# Fitting a nanobody to a nucleotidyl transferase domain

A helical protein surface that mixes charged and hydrophobic side chains poses a chemical problem. A binder gains by shielding nonpolar atoms from water, but every polar group it buries along the way needs a new partner. Here the surface belongs to a bacterial polymerase nucleotidyl transferase domain-containing protein, and the binder is a nanobody with three binding loops, CDR1, CDR2 and CDR3. All structures and binding outcomes below are computed predictions, not laboratory measurements.

Target sequence: MVDIIEKHLSEIQQACRRFNVSRLEIFGSALSENFNPTSSDIDLLVEFKPLKQGQHADTYFGLLETMKRLFGRNVDLVMTTAIKNPYFLQEINNKKQVLYAA

Starting nanobody: DVQLVESGGGLVQPGGSLRLSCAASGDTSSIIAMGWYRQAPGKQRELVATITSSGYPNYADSVKGRFTISRDNAKNTVYLQMNSLRPEDTAVYYCNALGLPGPPGIEDYWGQGTLVTVSS

The predicted pose of the binder on its target:
Amino acid sequence: MVDIIEKHLSEIQQACRRFNVSRLEIFGSALSENFNPTSSDIDLLVEFKPLKQGQHADTYFGLLETMKRLFGRNVDLVMTTAIKNPYFLQEINNKKQVLYAA
Amino acid sequence: DVQLVESGGGLVQPGGSLRLSCAASGDTSSIIAMGWYRQAPGKQRELVATITSSGYPNYADSVKGRFTISRDNAKNTVYLQMNSLRPEDTAVYYCNALGLPGPPGIEDYWGQGTLVTVSS
């Protein structure tokens, strides 16, 4: 697990509990040899627990803002259901790591 | 329900040092990070440094290598050690705490500010 993630894991899991996340995973450059711990973007894949009607956007953006504030850098927060390309999804699934699972 | 009290500001010559303190009180259980922002006259408030509750720091590029943020969890207090101060560091420094009171919200708590003046 990338060092920046390990250092924030407690706060990441607290945020996941507060934002009704069922699963959070990291993928992309954070798992590559090219990751720059001071400047590289953080790519996260999220699944939420069932949310009340009308809460989806606020919950997504609340989690996104929280992660940006914790890491001090840009975060791409992707919902699994938004991925339409099956080859891209297969690549992500082959190289990702679980950070939180409720 | 969270109060933040800053101290340690003052007047200092260029190249000097100051140490800012921020003590948090009240319902601090939802706080996941604390830090410092600053606002110079006529400018927007900008991030200086943050530190997570587990102790991980982040710094603005303009202060890296000169400022150090640290945390005493037993006292719910964060510190900003400011070294090699420059006139452009002159600003009101505000303590901030990031809280997660419950979905979907985030909450920023702010102190009243402490003035740092760097001048000959």

Numbering runs sequentially along each chain and follows no antibody scheme. Each candidate is made from, and compared with, the best design so far, called the template.

## Asn58 to Gln and Gly102 to Glu

The binder's Asn58, in CDR2, becomes Gln, and Gly102, in CDR3, becomes Glu. The starting nanobody cannot be placed reliably on the target, so the old contacts are unknown. Together, the mutations render the binder more potent in predicted binding, and this candidate becomes the template.

Gln58 hydrogen-bonds to the backbone of target Leu70, while Glu102 lies against target Arg18 and forms a salt bridge with it. Either could help anchor the nanobody, and their contributions cannot be separated.

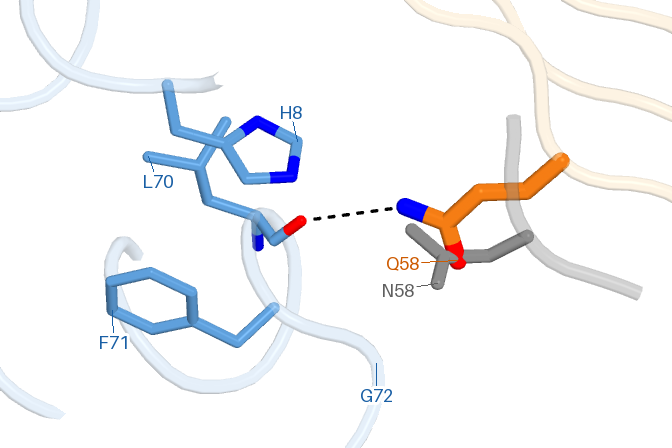
Asn58 to Gln, with the old side chain gray, the new one orange, and target His8, Leu70, Phe71 and Gly72 blue. Only one of the repeated predictions is pictured each time, with dashes for its possible hydrogen bonds; a bond that most other predictions lack is treated as absent in the text.

## Pro101 to Leu

Pro101, in CDR3, only grazes target Arg18. The predicted outcome for Leu, with the template as the point of comparison, is a loss, so Pro stays.

Leu101 makes equally little contact. Elsewhere, binder Asn96 gains a hydrogen bond to target Arg69, and binder Ile106 trades target Thr66 for Phe19. These shifts do not clearly explain the loss.

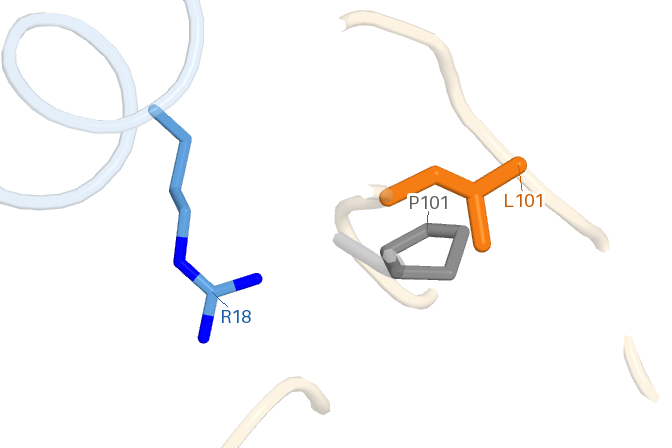
Pro101 to Leu, shown with target Arg18.

## Leu98 to Phe

Leu98, in CDR3, rests against target Arg69. The Phe variant is predicted to bind more tightly than the template and replaces it.

Phe98 reaches target Thr66 as well as Arg69, although binder Leu100 loses contact with target Gln14, and binder Ile106 with Thr66. A broad, flat ring probably covers this stretch of helix better than a branched chain.

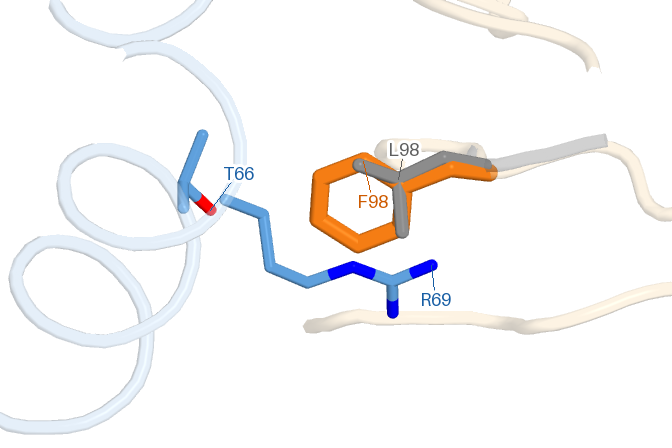
Leu98 to Phe, shown with target Thr66 and Arg69.

## Thr52 to Lys

Thr52, in CDR2, sits against target Glu11. Mutating it to Lys greatly weakens predicted binding, and the template stands.

The nanobody no longer has a reliable placement. Lysine might seem a natural partner for glutamate, but its long chain may not fit where the compact threonine does.

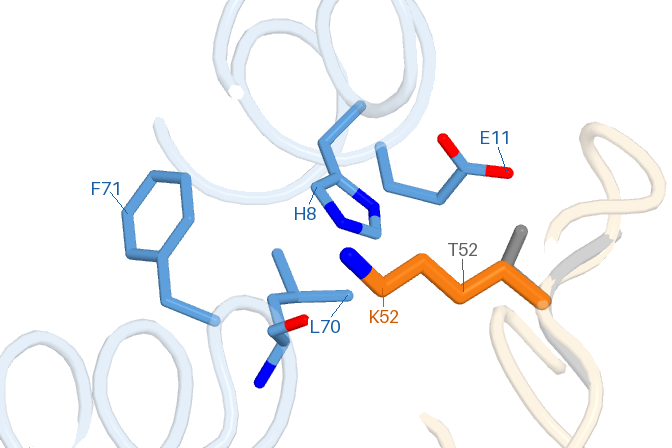
Thr52 to Lys, overlaid on the template's pose, with target His8, Glu11, Leu70 and Phe71.

## Tyr56 to Met and Asp108 to Ala

Tyr56, in CDR2, lies against target Lys7 and His8, while Asp108, in CDR3, forms a salt bridge with target Arg69. Changing them to Met and Ala renders the binder far less potent in the prediction. Neither mutation is kept.

No dependable complex emerges. Losing the aromatic ring, the charge pair or both could be responsible.

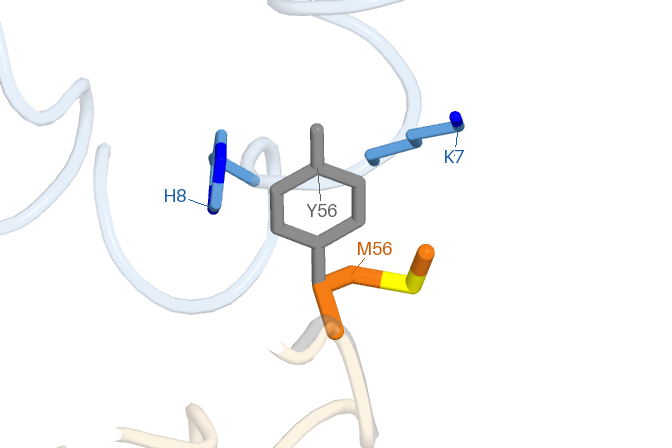
Tyr56 to Met, overlaid on the template's pose, with target Lys7 and His8.

## Ala33 to Leu

Ala33, in CDR1, has no consistent contact with the target. The computed outcome for Leu is a gain over the template, and the mutation is carried forward.

Leu33 reaches target Arg69. Hydrogen bonds appear from binder Ser53 to target Glu11 and from binder Asn96 to Arg69, while the backbone of binder Ser29 loses its bond to target Gln14. The larger aliphatic side chain plausibly fills space that alanine leaves empty.

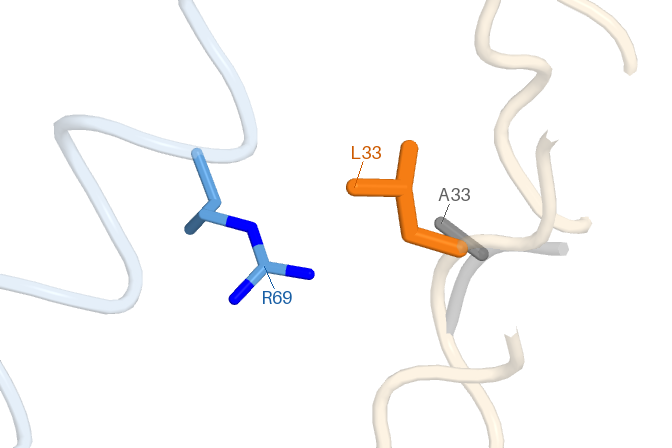
Ala33 to Leu, shown with target Arg69.

## Phe98 to Tyr

Binder Phe98 covers target Thr66 and Arg69, and Tyr adds a hydroxyl to its ring. This variant is expected to bind less tightly than the template, so Phe remains.

Tyr98 keeps those contacts, adds target Glu65, and hydrogen-bonds to both the side chain and backbone of Thr66. However, binder Ile32 leaves target Gln14, and binder Ser53 loses its backbone bond to target Glu11. Accommodating the hydroxyl may cost more in the other loops than it earns locally.

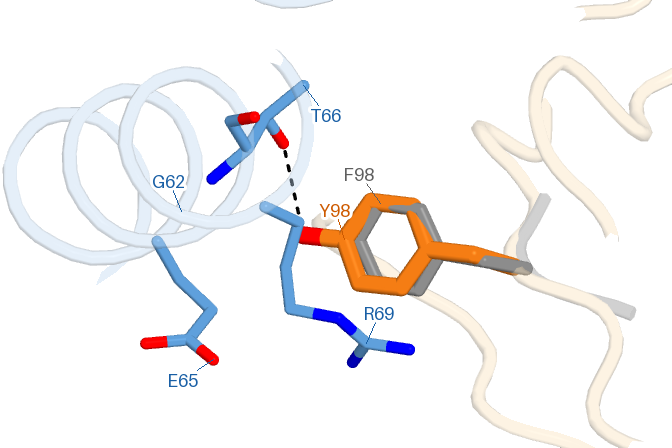
Phe98 to Tyr, shown with target Gly62, Glu65, Thr66 and Arg69.

## Thr52 to Leu

Binder Thr52 contacts target Glu11. Replacing it with Leu weakens modelled binding, and the mutation is dropped.

Leu52 touches target His8 as well as Glu11, and binder Leu33 picks up target Leu70. The added contact may fail to pay because a larger, purely nonpolar group now sits beside a carboxylate to which it cannot hydrogen-bond.

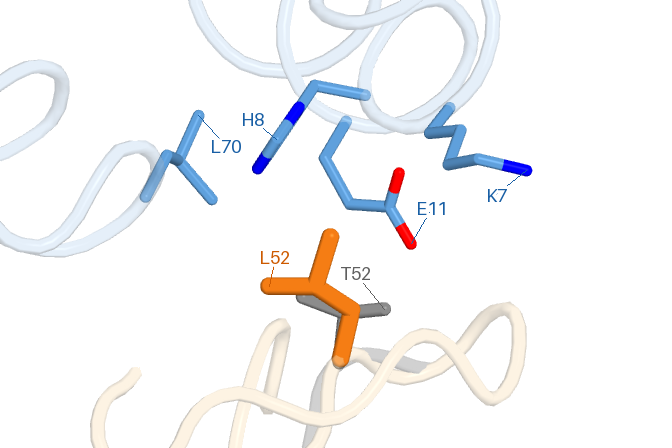
Thr52 to Leu, shown with target Lys7, His8, Glu11 and Leu70.

## Gly105 to Asp

Gly105, in CDR3, just brushes target Phe19. Asp renders the binder neither more nor less potent in predicted binding, so the template is unchanged.

Asp105 finds no lasting partner. Binder Pro103 now meets target Arg18 and binder Pro104 meets target Asp58 and Thr59, but binder Glu102 loses both its packing and its salt bridge with Arg18. The loop seems to exchange one set of contacts for another of similar worth.

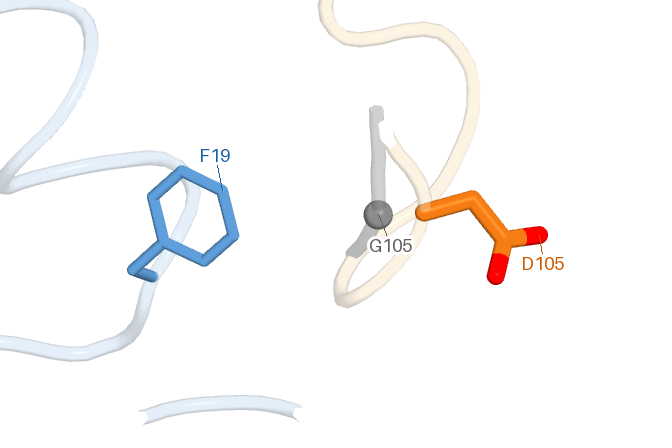
Gly105 to Asp, shown with target Phe19.

## Thr52 to Asp

Here binder Thr52, the neighbor of target Glu11, becomes Asp. Against the template, the predicted outcome is a loss, and Thr is retained.

Asp52 hydrogen-bonds to target His8 and contacts both His8 and Glu11, which brings two negative charges close together. Binder Ile32 also loses target Gln14. Repulsion probably outweighs the new bond. Together with Lys and Leu, this suggests that the position suits a small, neutral, polar residue.

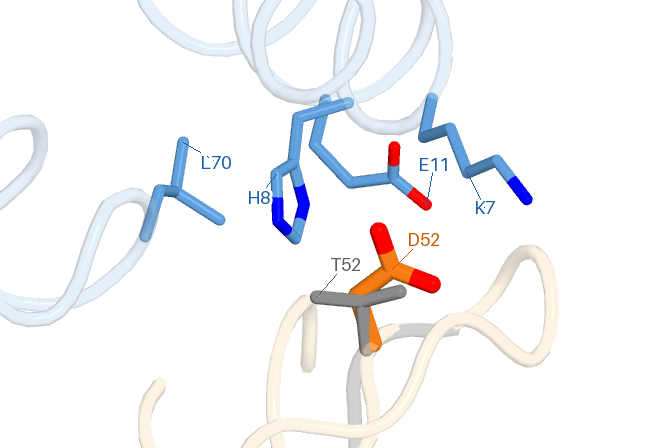
Thr52 to Asp, shown with target Lys7, His8, Glu11 and Leu70.

## Leu33 to Val

Binder Leu33 leans on target Arg69. By prediction, the Val variant may well bind as tightly as the template, which keeps Leu.

Val33 contacts target Leu70 instead. Binder Ile32 loses its packing with target Gln14 and Leu70, as does binder Thr52 with target Glu11. Position 33 apparently accepts either branched aliphatic residue, though the contacts do not show why these losses cost so little.

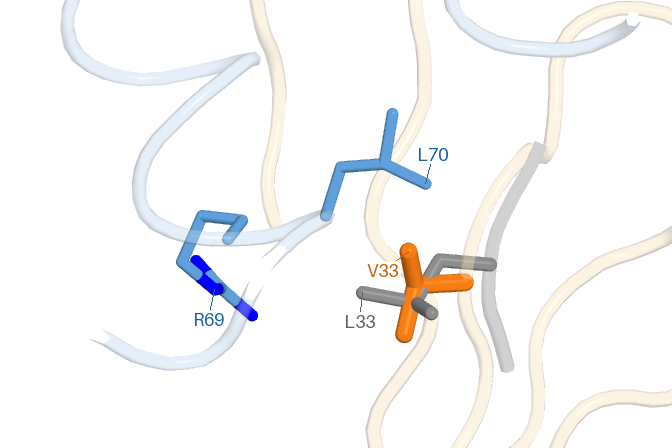
Leu33 to Val, shown with target Arg69 and Leu70.

## Leu100 to Tyr

Leu100, in CDR3, nestles among target Ala15, Arg18, Phe19 and Thr66, and its backbone hydrogen-bonds to Arg18. Mutation to Tyr leaves predicted binding about as it is and is not adopted.

Tyr100 preserves these interactions and adds packing and a hydrogen bond with target Gln14. Binder Pro103 gains target Arg18 and Phe19, and binder Pro104 gains target Asp58. Meanwhile, binder Ile32 loses target Gln14 and Leu70, and binder Ser53 loses its backbone bond to target Glu11. The gains in CDR3 appear to be offset in the other loops.

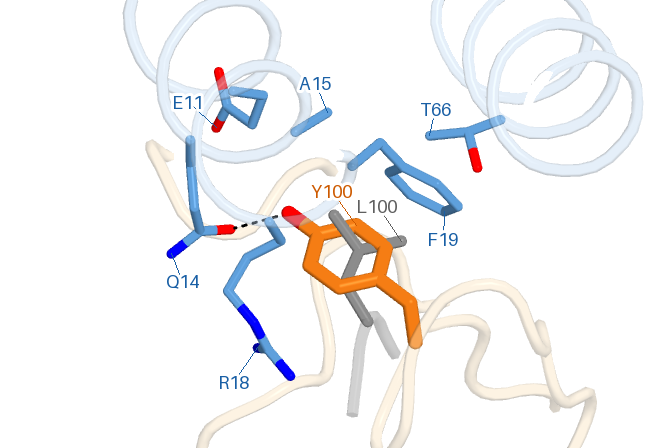
Leu100 to Tyr, shown with target Glu11, Gln14, Ala15, Arg18, Phe19 and Thr66.

## Ser54 to Arg and Phe98 to Leu

Ser54, in CDR2, hydrogen-bonds to the backbone of target Lys7 and, through its own side chain and backbone, to target Glu11. Binder Phe98 lies on target Thr66 and Arg69. Substituting Arg and Leu, respectively, renders the binder far less potent in computed binding, and both mutations are discarded.

This candidate cannot be positioned with confidence. Earlier templates held a pose with Leu98, so suspicion falls on the bulky Arg54 disrupting serine's hydrogen bonds, but that mutation is not tested alone.

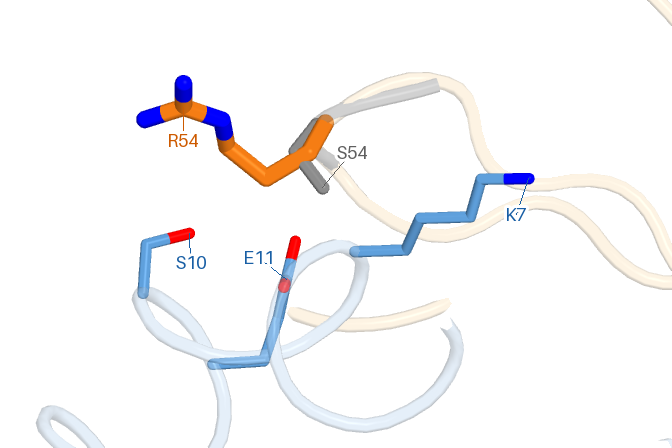
Ser54 to Arg, overlaid on the template's pose, with target Lys7, Ser10 and Glu11.

## Leu33 to Phe and Tyr56 to Phe

Binder Leu33 contacts target Arg69, and binder Tyr56 contacts target Lys7 and His8. The modelled outcome of making both Phe is a loss, so the template stays.

Each ring keeps its predecessor's partners. Binder Ile32 trades target Leu70 for Glu11, however, and hydrogen bonds vanish from binder Ser53 to Glu11 and from binder Asn96 to Arg69. Extra bulk at position 33 or the missing hydroxyl at 56 could be unsettling the fit.

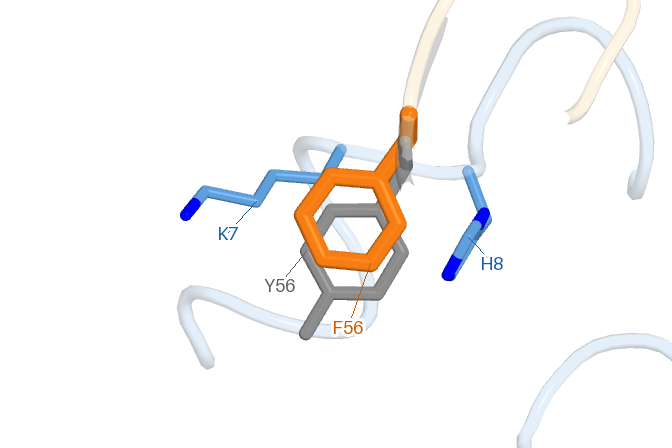
Tyr56 to Phe, shown with target Lys7 and His8.

## Phe98 to Asp

The ring of binder Phe98, lying over target Thr66 and Arg69, gives way to a short carboxylate. The Asp variant is predicted to bind far less tightly than the template and is set aside.

There is no trustworthy pose to inspect. A nearby arginine does not guarantee a useful salt bridge, and this position probably needs nonpolar surface.

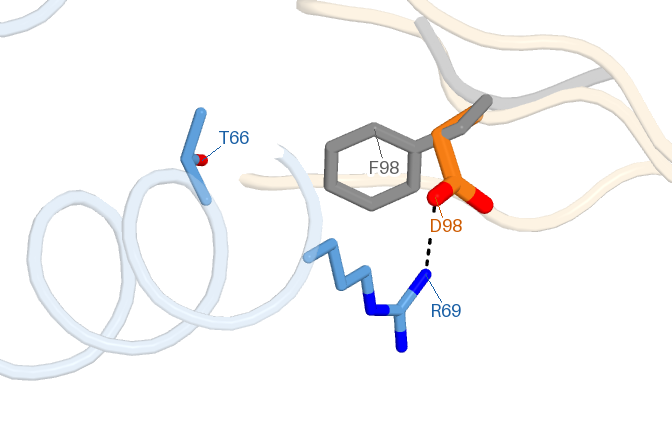
Phe98 to Asp, shown with target Thr66 and Arg69.

## Pro101 to Leu, with Leu33 and Phe98 present

Binder Pro101 still makes only glancing contact with target Arg18. On this template, mutation to Leu strengthens predicted binding, and the candidate becomes the new template.

Leu101 itself scarcely meets Arg18, but binder Pro104 gains contact with target Thr59. Removing proline's backbone constraint may let CDR3 settle differently. The same mutation is unfavorable before Phe98 and Leu33 arrive, so its effect seems to depend on the surrounding sequence.

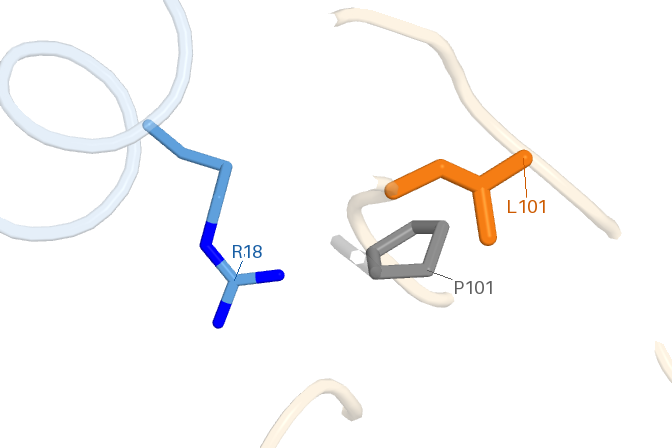
Pro101 to Leu, shown with target Arg18.

## Ser29 to Thr

Ser29, in CDR1, lightly touches target Gln14 and Arg18. Thr renders the binder neither more nor less potent by prediction, and Ser is kept.

Thr29 remains just as peripheral, which may explain the indifference. Binder Glu102 loses its salt bridge to target Arg18 without evident cost.

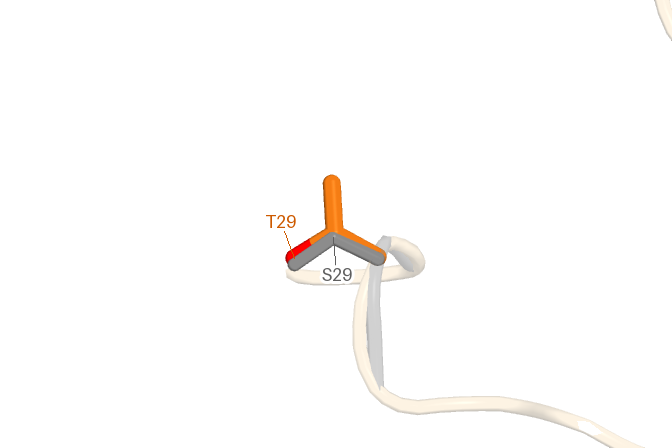
Ser29 to Thr, with no target residue near enough to draw.

## What the target wants from a binder

The best design carries Ala33 to Leu, Asn58 to Gln, Leu98 to Phe, Pro101 to Leu and Gly102 to Glu. Its predicted binding is far better than that of the starting nanobody, and its interface is modelled with confidence.

Final nanobody: DVQLVESGGGLVQPGGSLRLSCAASGDTSSIILMGWYRQAPGKQRELVATITSSGYPQYADSVKGRFTISRDNAKNTVYLQMNSLRPEDTAVYYCNAFGLLEPPGIEDYWGQGTLVTVSS

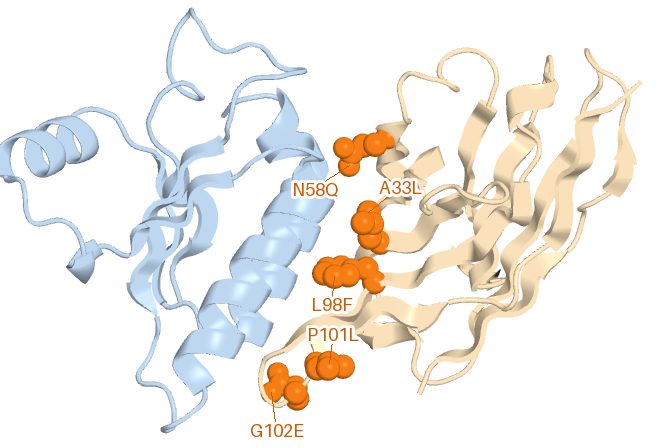
The whole final complex, with the target pale blue, the binder pale orange, and side chains that differ from the start as orange spheres.

In CDR2, the predictions favor small hydroxyl-bearing residues around target Glu11, where binder Thr52, Ser53 and Ser54 all form hydrogen bonds. Beside them, the aromatic Tyr56 covers target Lys7 and His8, and binder Gln58 bonds to the backbone of target Leu70.

Around target Arg69, they favor nonpolar packing combined with polar partners: the binder supplies Phe98 and a branched aliphatic residue at 33, together with Asn96 and Asp108. Binder position 100 accepts Leu or Tyr against target Ala15, Arg18 and Phe19, while binder Ile32, Pro104 and Ile106 extend the packing. Binder Glu102 pairs with target Arg18, though that bridge appears dispensable, and Leu at binder position 101 helps only in the later background.

The predictions disfavor Lys, Leu or Asp at binder position 52 and Tyr or Asp at 98. They also disfavor Met56 with Ala108, Arg54 with Leu98, and Phe33 with Phe56, each judged only as a pair. On this surface, they favor side chains that fit the interface as a whole, and an added hydrogen bond or an opposite charge is not enough by itself.